Editing an antibody Fv against a TfoX N-terminal domain protein

The target is a TfoX N-terminal domain protein from Eubacteriales: MASHPDFVNYVAEQLRDAGAIRSRKMFGEYGLYCDDLFFSVICNDQFFVKVTPQGEAAFPNLPKAPPYQGAKDYIWVENVDDRDSMTALTRLTCLALQEKSQKRRK

The starting Fv, numbered sequentially along each chain, is: VH: QVQLQESGPGLVAPSQSLSITCTVSGFSHSGDRVNWVRQPPGKGLEWLGMISSSGNTNYNSALKSRLSISKDNSKSQVFLKMNSLHTDDTARYYCARTYVFLMDYWGQGTTLTVSS VL: DIVLTQSPASLSASVGETVTITCRASGNIFFLLAWYQQKQGKSPQLLVYSASRLVDGVPSRFSGSGSGTQYSLKINSLQPEDFGSYYCQHFVYGPVTFGGGTKLEIK

Computed backbone of the complex, before any changes:
Amino acid sequence: MASHPDFVNYVAEQLRDAGAIRSRKMFGEYGLYCDDLFFSVICNDQFFVKVTPQGEAAFPNLPKAPPYQGAKDYIWVENVDDRDSMTALTRLTCLALQEKSQKRRK
Amino acid sequence: QVQLQESGPGLVAPSQSLSITCTVSGFSHSGDRVNWVRQPPGKGLEWLGMISSSGNTNYNSALKSRLSISKDNSKSQVFLKMNSLHTDDTARYYCARTYVFLMDYWGQGTTLTVSS
Amino acid sequence: DIVLTQSPASLSASVGETVTITCRASGNIFFLLAWYQQKQGKSPQLLVYSASRLVDGVPSRFSGSGSGTQYSLKINSLQPEDFGSYYCQHFVYGPVTFGGGTKLEIK
Repeated sequence: MASHPDFVNYVAEQLRDAGAIRSRKMFGEYGLYCDDLFFSVICNDQFFVKVTPQGEAAFPNLPKAPPYQGAKDYIWVENVDDRDSMTALTRLTCLALQEKSQKRRK
Repeated sequence: QVQLQESGPGLVAPSQSLSITCTVSGFSHSGDRVNWVRQPPGKGLEWLGMISSSGNTNYNSALKSRLSISKDNSKSQVFLKMNSLHTDDTARYYCARTYVFLMDYWGQGTTLTVSS
Repeated sequence: DIVLTQSPASLSASVGETVTITCRASGNIFFLLAWYQQKQGKSPQLLVYSASRLVDGVPSRFSGSGSGTQYSLKINSLQPEDFGSYYCQHFVYGPVTFGGGTKLEIK
């Protein structure tokens, strides 16, 4: 078991003002969605957010790491008690991901 | 296609209550939020509050005691209710769709005049 | 709550000029700033999001910039259809707030 449901629920509650947060369990780990956009994974009770240029520019000091063996780097959010920073990063990431999705449709 | 349209009473006496309806269409899902924004004549924009797709509300703290936002999903309608109207509440009232808090689609607005 | 201060409050310029409108935040807003245009008698329209990203269909003569607490909207080669009011808005925390607006008049 890599991630506890209570940790996932805590992170989701911390993000309640970022958007409509949903989690989806996959092999003991979790994916997070904000407004139907996949933006994050929770692996081994750690909160990881997809890398975007906007997120990197806003939070340049947050470390990057693969959430599991073989994965791409994600922004590693070690402090899940900082609701304001978590919300800002999530909102900025979801806007960047939405922009990328809209460009591909065109 | 996303569309929003406000409808309201137009003219209301002071101390009365306001109810404005926002009829929405083309909303795709769980990320869509409806915001209420007003603009007094010749003045700037003032955010009043919002309601999420799940029904969660958030309000402008200065107006919170007088505001209520609700919705009826079966009719695709969002309602703004405001009690104890003052002449200062005279404004154009807009509803706007957001992803997160970006108001990317706006209704035409409806004018409320609060006058004796 | 974060307060946005726009300047100038009003501005007159000729067609073809370049103008800049500023928005200062009382705290870091992490690029979570939008610009809206409101033409006379019309609803506001989103022009710029995430400080510098243009909405599709917005002419490239518009550009947004800034970081931290200081943001700007620049309009190059001003056109007659650009007159109206411009508002900044943050969405980083808490209640959404708008700047006080800038009224742009074309000579």

The site centres on the target helix running from D84 to Q102, where nonpolar A88, L92 and L95 lie among R91, Q98 and E99. Beside it are a nonpolar patch at A57–F59, the D17–A20 segment and an acidic loop bearing D35 and D36. VL covers the patch and shares the helix with CDR-H3, while CDR-H1 meets the acidic loop. All structures and binding outcomes here are computational estimates, and none has been measured.

1. VH D32→Y, S54→D and F101→Y together are predicted to improve binding. In CDR-H3, VH Y101 still lies against target R91 and adds a hydrogen bond to the target A18 backbone, which phenylalanine's side chain cannot make. VH position 32 has no stable target contact with either residue, and VH D54 only grazes target A20. VL V92 trades its backbone hydrogen bond to target R91 for packing against A88. The new hydroxyl at VH 101 plausibly explains the gain, though no edit is isolated. This variant becomes the working design.

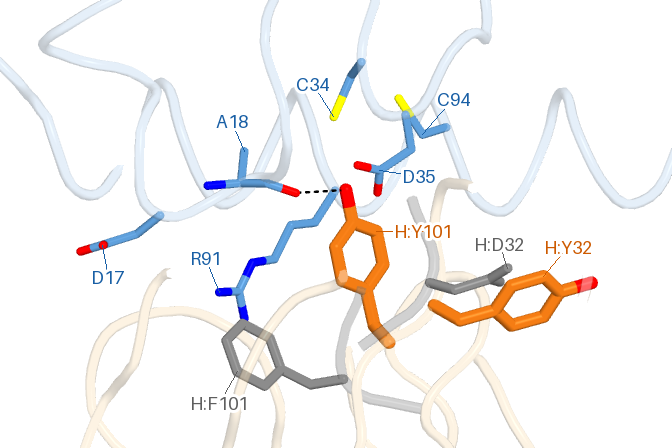
VH F101→Y and D32→Y, with old side chains in gray, new ones in orange and target residues, including A18, D35 and R91, in blue. Only one of the repeated predictions is pictured each time, with dashes for its possible hydrogen bonds; some don't hold up in repeat predictions, and the text doesn't count them.

2. VH D54→P, in CDR-H2, is predicted to be very harmful, and the Fv can no longer be placed reliably on the target. The aspartate's marginal contact with target A20 does not explain so large a loss. Proline restricts the backbone and may distort the loop.

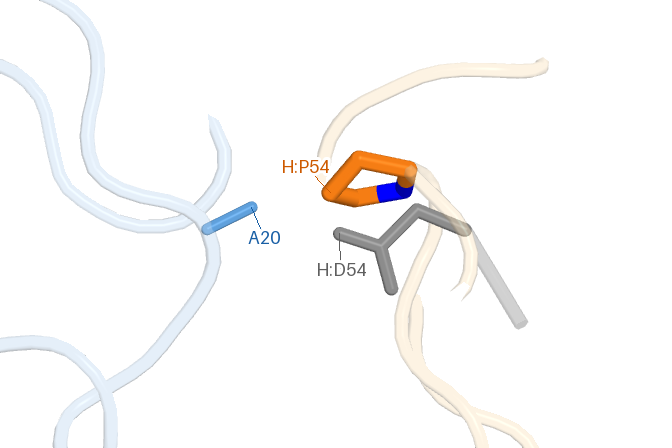
VH D54→P beside target A20.

3. VH S30→K and Y101→D with VL V92→E give a much poorer predicted binder, with no dependable binding mode. The edits remove the side chains that hydrogen-bond to target D36 and A18 and the valine resting on target A88. Placing two carboxylates where neutral side chains packed may be costly, since charges resist losing their water.

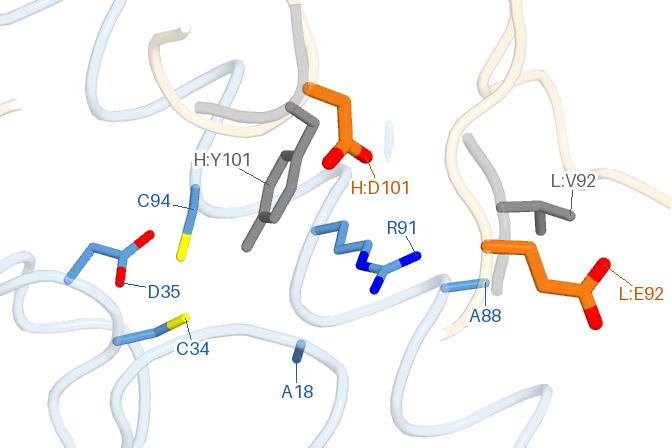
VH Y101→D and VL V92→E near target A18, A88 and R91.

4. VH Y99→T is predicted to be harmless but brings no gain, so the tyrosine stays. Threonine at this CDR-H3 position keeps the packing against target Q98 and loses the hydrogen bond to it, suggesting that this bond contributes little.

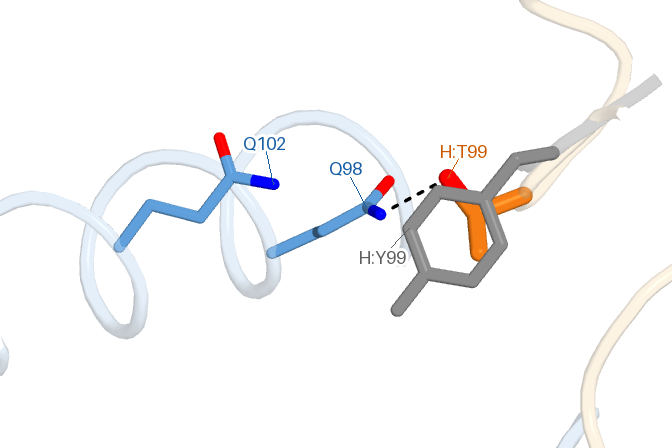
VH Y99→T beside target Q98 and Q102.

5. VL F30→L, Y49→K and Y93→F are predicted to impair binding severely, leaving the interface uncertain. In the working design, VL F30 touches target F59 and A88, framework VL Y49 covers target L95 and hydrogen-bonds to E99, and VL Y93 meets target D84 and T87. Lysine could in principle pair with target E99, but losing two aromatic rings may outweigh that attraction.

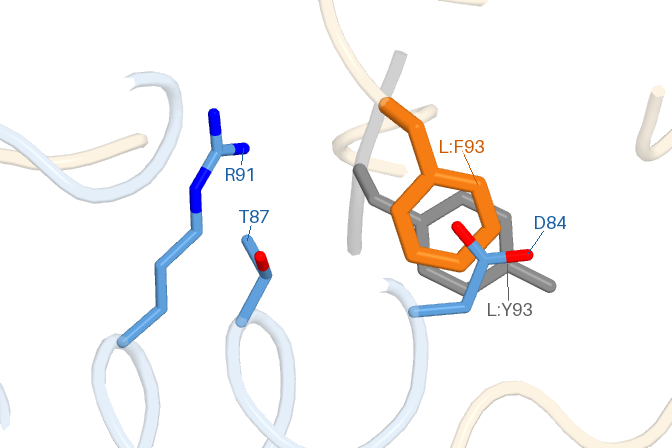
VL Y93→F, overlaid on the earlier pose, with target D84, T87 and R91.

6. The variant carrying VH Y99→V with VL F30→L and Y49→G is far inferior by the score and yields no trustworthy complex. It removes rings that met target Q98, F59/A88 and L95/E99, respectively. Lost packing surface is a likely cause, although the edits cannot be separated.

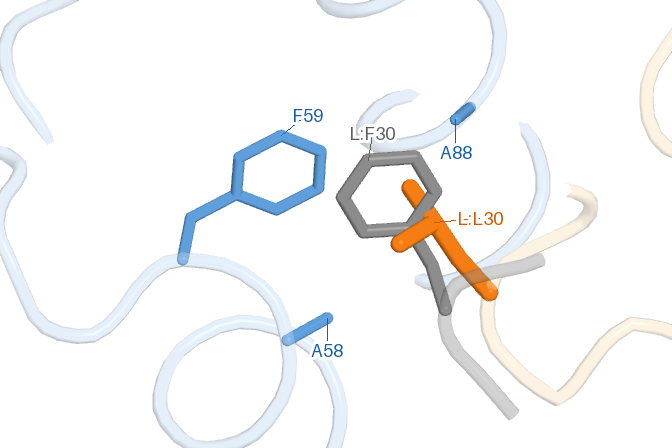
VL F30→L near target A58, F59 and A88.

7. Combining VH Y101→E with VL F30→V and L32→Y is predicted to diminish binding sharply. VL L32 normally nestles among target A88, R91 and L92, where tyrosine may be too bulky, and the other edits take rings away from target R91 and F59. Without a reliable model of the variant, these explanations remain tentative.

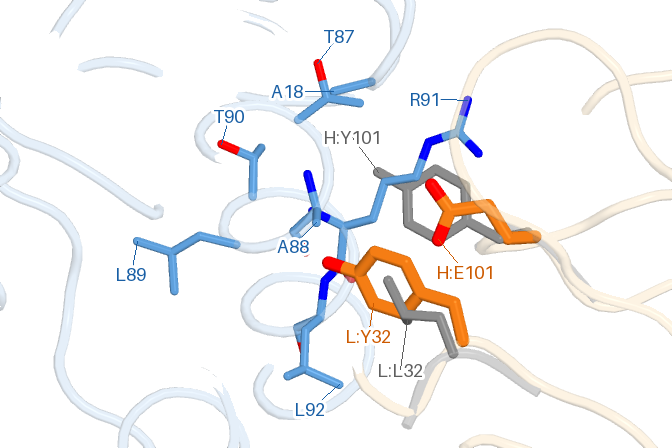
VL L32→Y and VH Y101→E, overlaid on the earlier pose, with target A18, A88, R91 and L92.

8. VH G31→D and R33→W, both in CDR-H1, make a much poorer predicted binder whose position on the target is unresolved. Tryptophan cannot replace the arginine's salt bridge to target D35, and aspartate arrives where glycine brushed that same residue. The charge facing the acidic loop thus turns from positive to negative, probably causing repulsion.

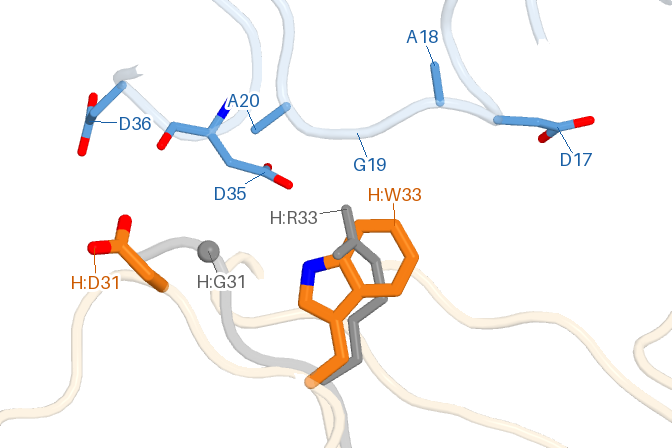
VH R33→W and G31→D, overlaid on the earlier pose, with target D35 and D36.

9. In CDR-L3, VL F91→Y and Y93→W are predicted to be very harmful, and no convincing complex emerges. VL F91 lies against target L95 and bonds to target R91 through its backbone, while VL Y93 touches target D84 and T87. A hydroxyl may be poorly accommodated beside the leucine, or the larger indole may fit badly in this combination.

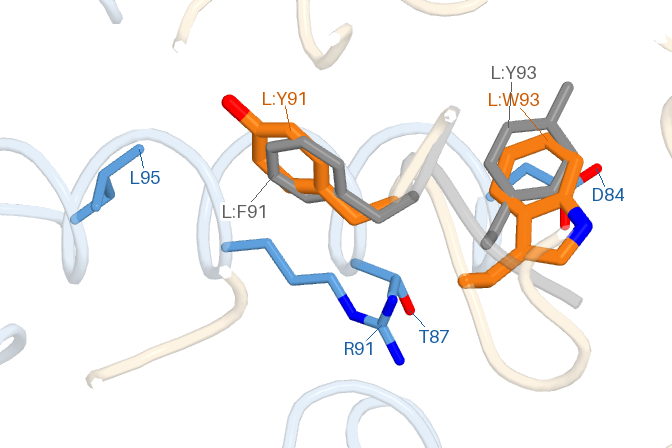
VL Y93→W and F91→Y near target D84, T87, R91 and L95.

10. VH Y99→Q with Y101→W leaves predicted binding about level and is not carried forward. Glutamine keeps a hydrogen bond to target Q98, and tryptophan reproduces both the bond to the target A18 backbone and the packing against R91. VL V92 also regains its backbone bond to target R91. A ring bearing a hydrogen-bond donor appears to be the useful feature at VH 101.

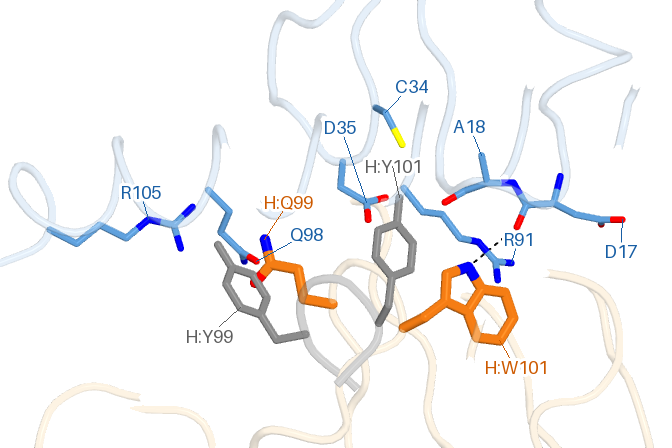
VH Y101→W and Y99→Q near target A18, R91 and Q98.

11. VH R33→P, D54→T and Y101→D are far inferior by the score, with no settled binding mode. Besides altering a faint contact with target A20, they remove both the salt bridge to target D35 and the ring between target A18 and R91. Either loss could matter, and proline may also deform CDR-H1.

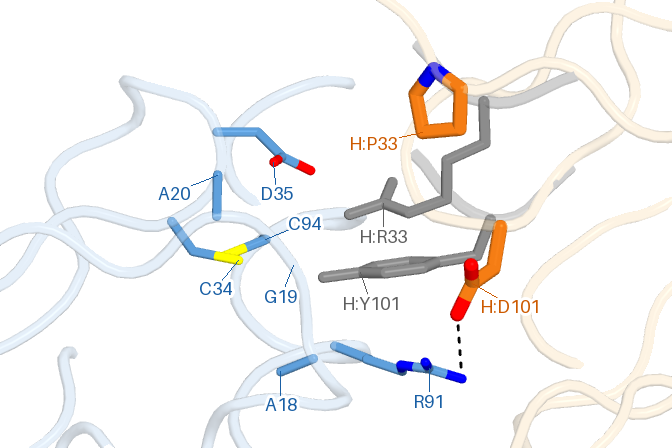
VH Y101→D and R33→P near target A18, D35 and R91.

12. VL F31→K and D56→Y are predicted to impair binding greatly, and the new contacts cannot be assigned. Lysine seems a poor substitute for a ring lying on the methyl groups of target A57 and A58. In CDR-L2, tyrosine lacks the charge that paired VL D56 with target K106.

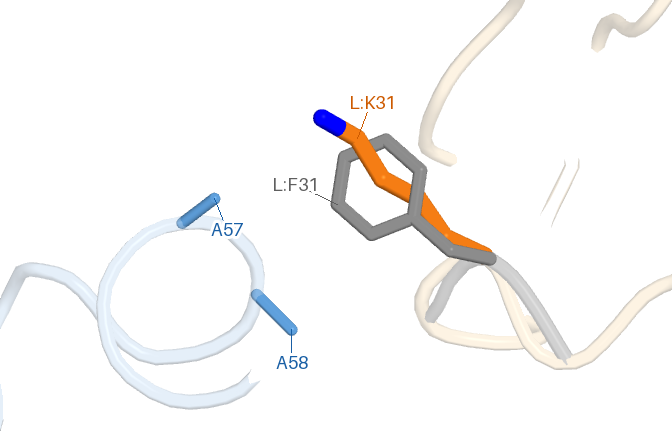
VL F31→K beside target A57 and A58.

13. With VH Y101→P and VL R53→K and Y93→D, the Fv is a far poorer predicted binder and docks without confidence. Proline cannot donate the hydrogen bond to target A18, and aspartate at VL 93 may repel target D84. Lysine preserves the charge with which VL R53 engages target E99, but its individual effect is unknown.

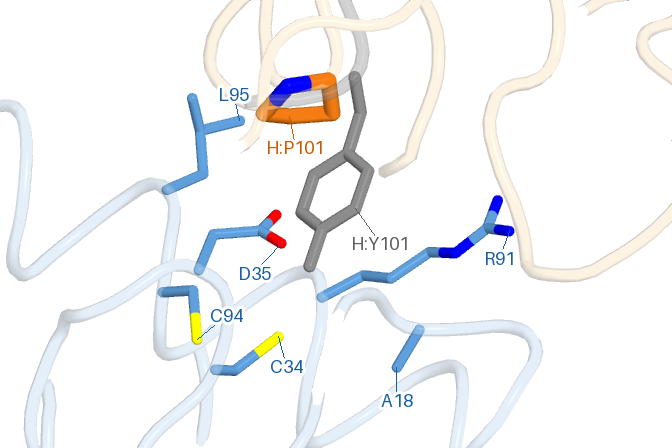
VH Y101→P, overlaid on the earlier pose, with target A18, R91 and L95.

14. VH Y99→G is predicted to diminish binding. Tyrosine both packs against and hydrogen-bonds to target Q98, whereas glycine makes no lasting contact. Since the threonine and glutamine variants hold level, some side-chain contact with target Q98 seems sufficient. Glycine may also loosen CDR-H3.

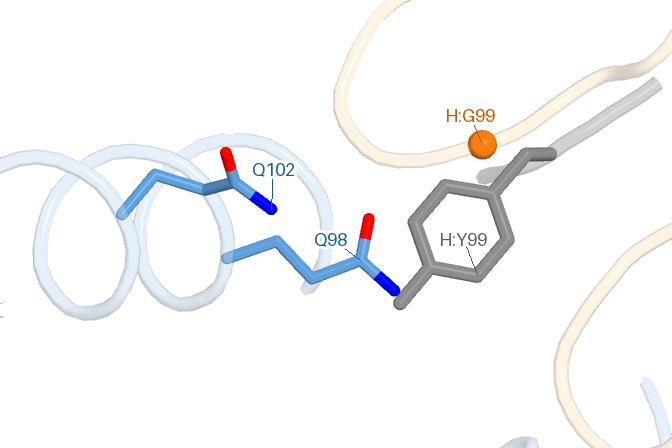
VH Y99→G beside target Q98 and Q102.

15. Pairing VH R33→N with VL F30→L is predicted to be very harmful and leaves the complex ill-defined. Short, neutral asparagine cannot form the salt bridge to target D35, and leucine offers target F59 and A88 no aromatic face. Every variant containing VL L30 fares badly, but each carries other edits too.

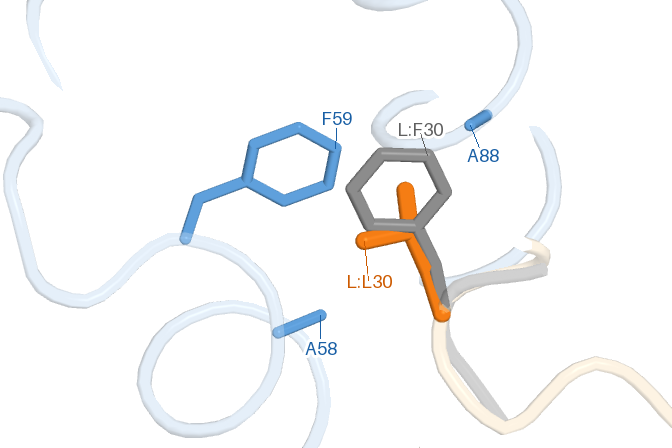
VL F30→L, overlaid on the earlier pose, with target A58, F59 and A88.

16. VL F30→Y is predicted to boost binding and enters the working design. This CDR-L1 tyrosine retains the contacts with target F59 and A88 and also reaches A58. No new hydrogen bond appears, so the benefit probably comes from fuller coverage of the nonpolar patch.

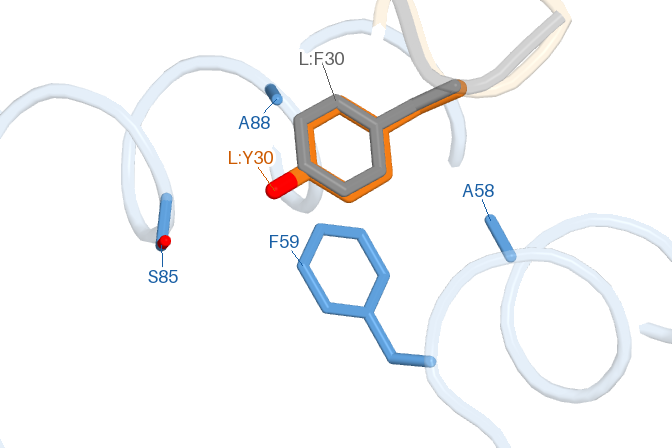
VL F30→Y near target A58, F59, S85 and A88.

17. VH R33→T and Y101→K with VL Y49→F are far inferior by the score and give no credible placement. The edits remove the groups behind the salt bridge to target D35 and the hydrogen bonds to target A18 and E99. Lysine at VH 101 may also be repelled by target R91.

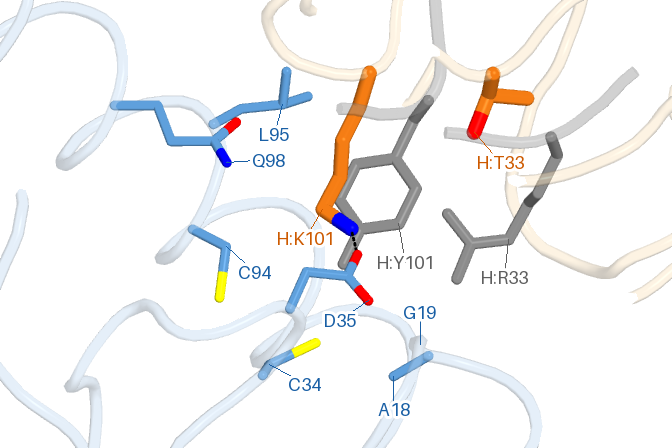
VH Y101→K and R33→T near target A18, D35 and L95.

18. VL Y93→W with G94→H gives a better predicted binder, and both edits are kept. Tryptophan stays against target D84 but loses T87. Histidine preserves glycine's backbone hydrogen bond to target D17, packs against that residue and adds side-chain hydrogen bonds to target D17 and R91. This bridge is the likelier source of the gain, though it is not tested alone. The tolerance of VL W93 here also points to VL F91→Y as the probable liability in variant 9.

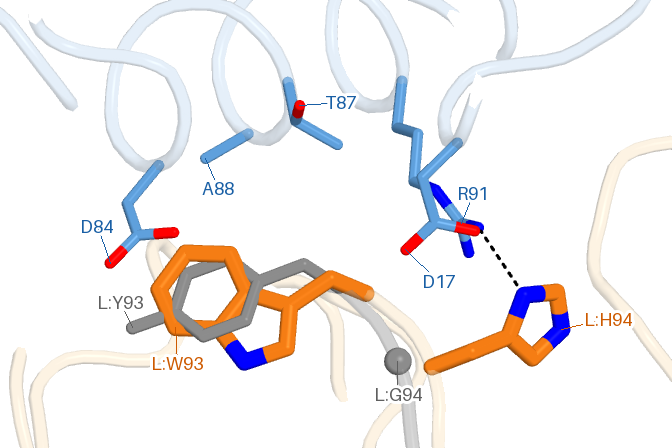
VL Y93→W and G94→H near target D17, D84 and R91.

The best design carries VH D32→Y, S54→D and F101→Y with VL F30→Y, Y93→W and G94→H. It is a far better predicted binder than the starting Fv, and its interface is modelled with confidence. Its sequence is: VH: QVQLQESGPGLVAPSQSLSITCTVSGFSHSGYRVNWVRQPPGKGLEWLGMISSDGNTNYNSALKSRLSISKDNSKSQVFLKMNSLHTDDTARYYCARTYVYLMDYWGQGTTLTVSS VL: DIVLTQSPASLSASVGETVTITCRASGNIYFLLAWYQQKQGKSPQLLVYSASRLVDGVPSRFSGSGSGTQYSLKINSLQPEDFGSYYCQHFVWHPVTFGGGTKLEIK

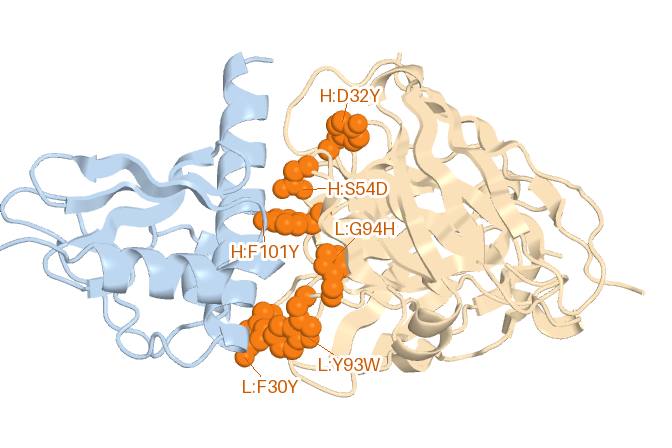
The final complex, with the target in pale blue, the Fv in pale orange and side chains that differ from the start as orange spheres.

The predictions favor a binder that covers the target's nonpolar surface and pairs with the polar groups around it. Near target R91, they favor a donor-bearing ring at VH 101, tyrosine or possibly tryptophan, to reach the target A18 backbone. They also favor VL H94, alongside W93, to link target D17 and R91. Aromatics at VL 30 and 31 cover target A57–F59, with tyrosine preferred to phenylalanine at VL 30. Hydrophobic VL L32 and F91 and VH V100 and L102 line the target helix from A88 to Q98.

At the edges, the favored design keeps VH R33 and S30 against target D35 and D36, and VL Y49 and R53 against target E99, although none of these is tested alone. VH 99 appears to need only a side chain that reaches target Q98.

The predictions argue directly against proline at VH 54 and glycine at VH 99. Less directly, because the evidence comes from combined edits, they disfavor charged residues or proline at VH 101, loss of the positive charge at VH 33, nonaromatic residues at VL 30, 31 and 49, and tyrosine at VL 32 or 91.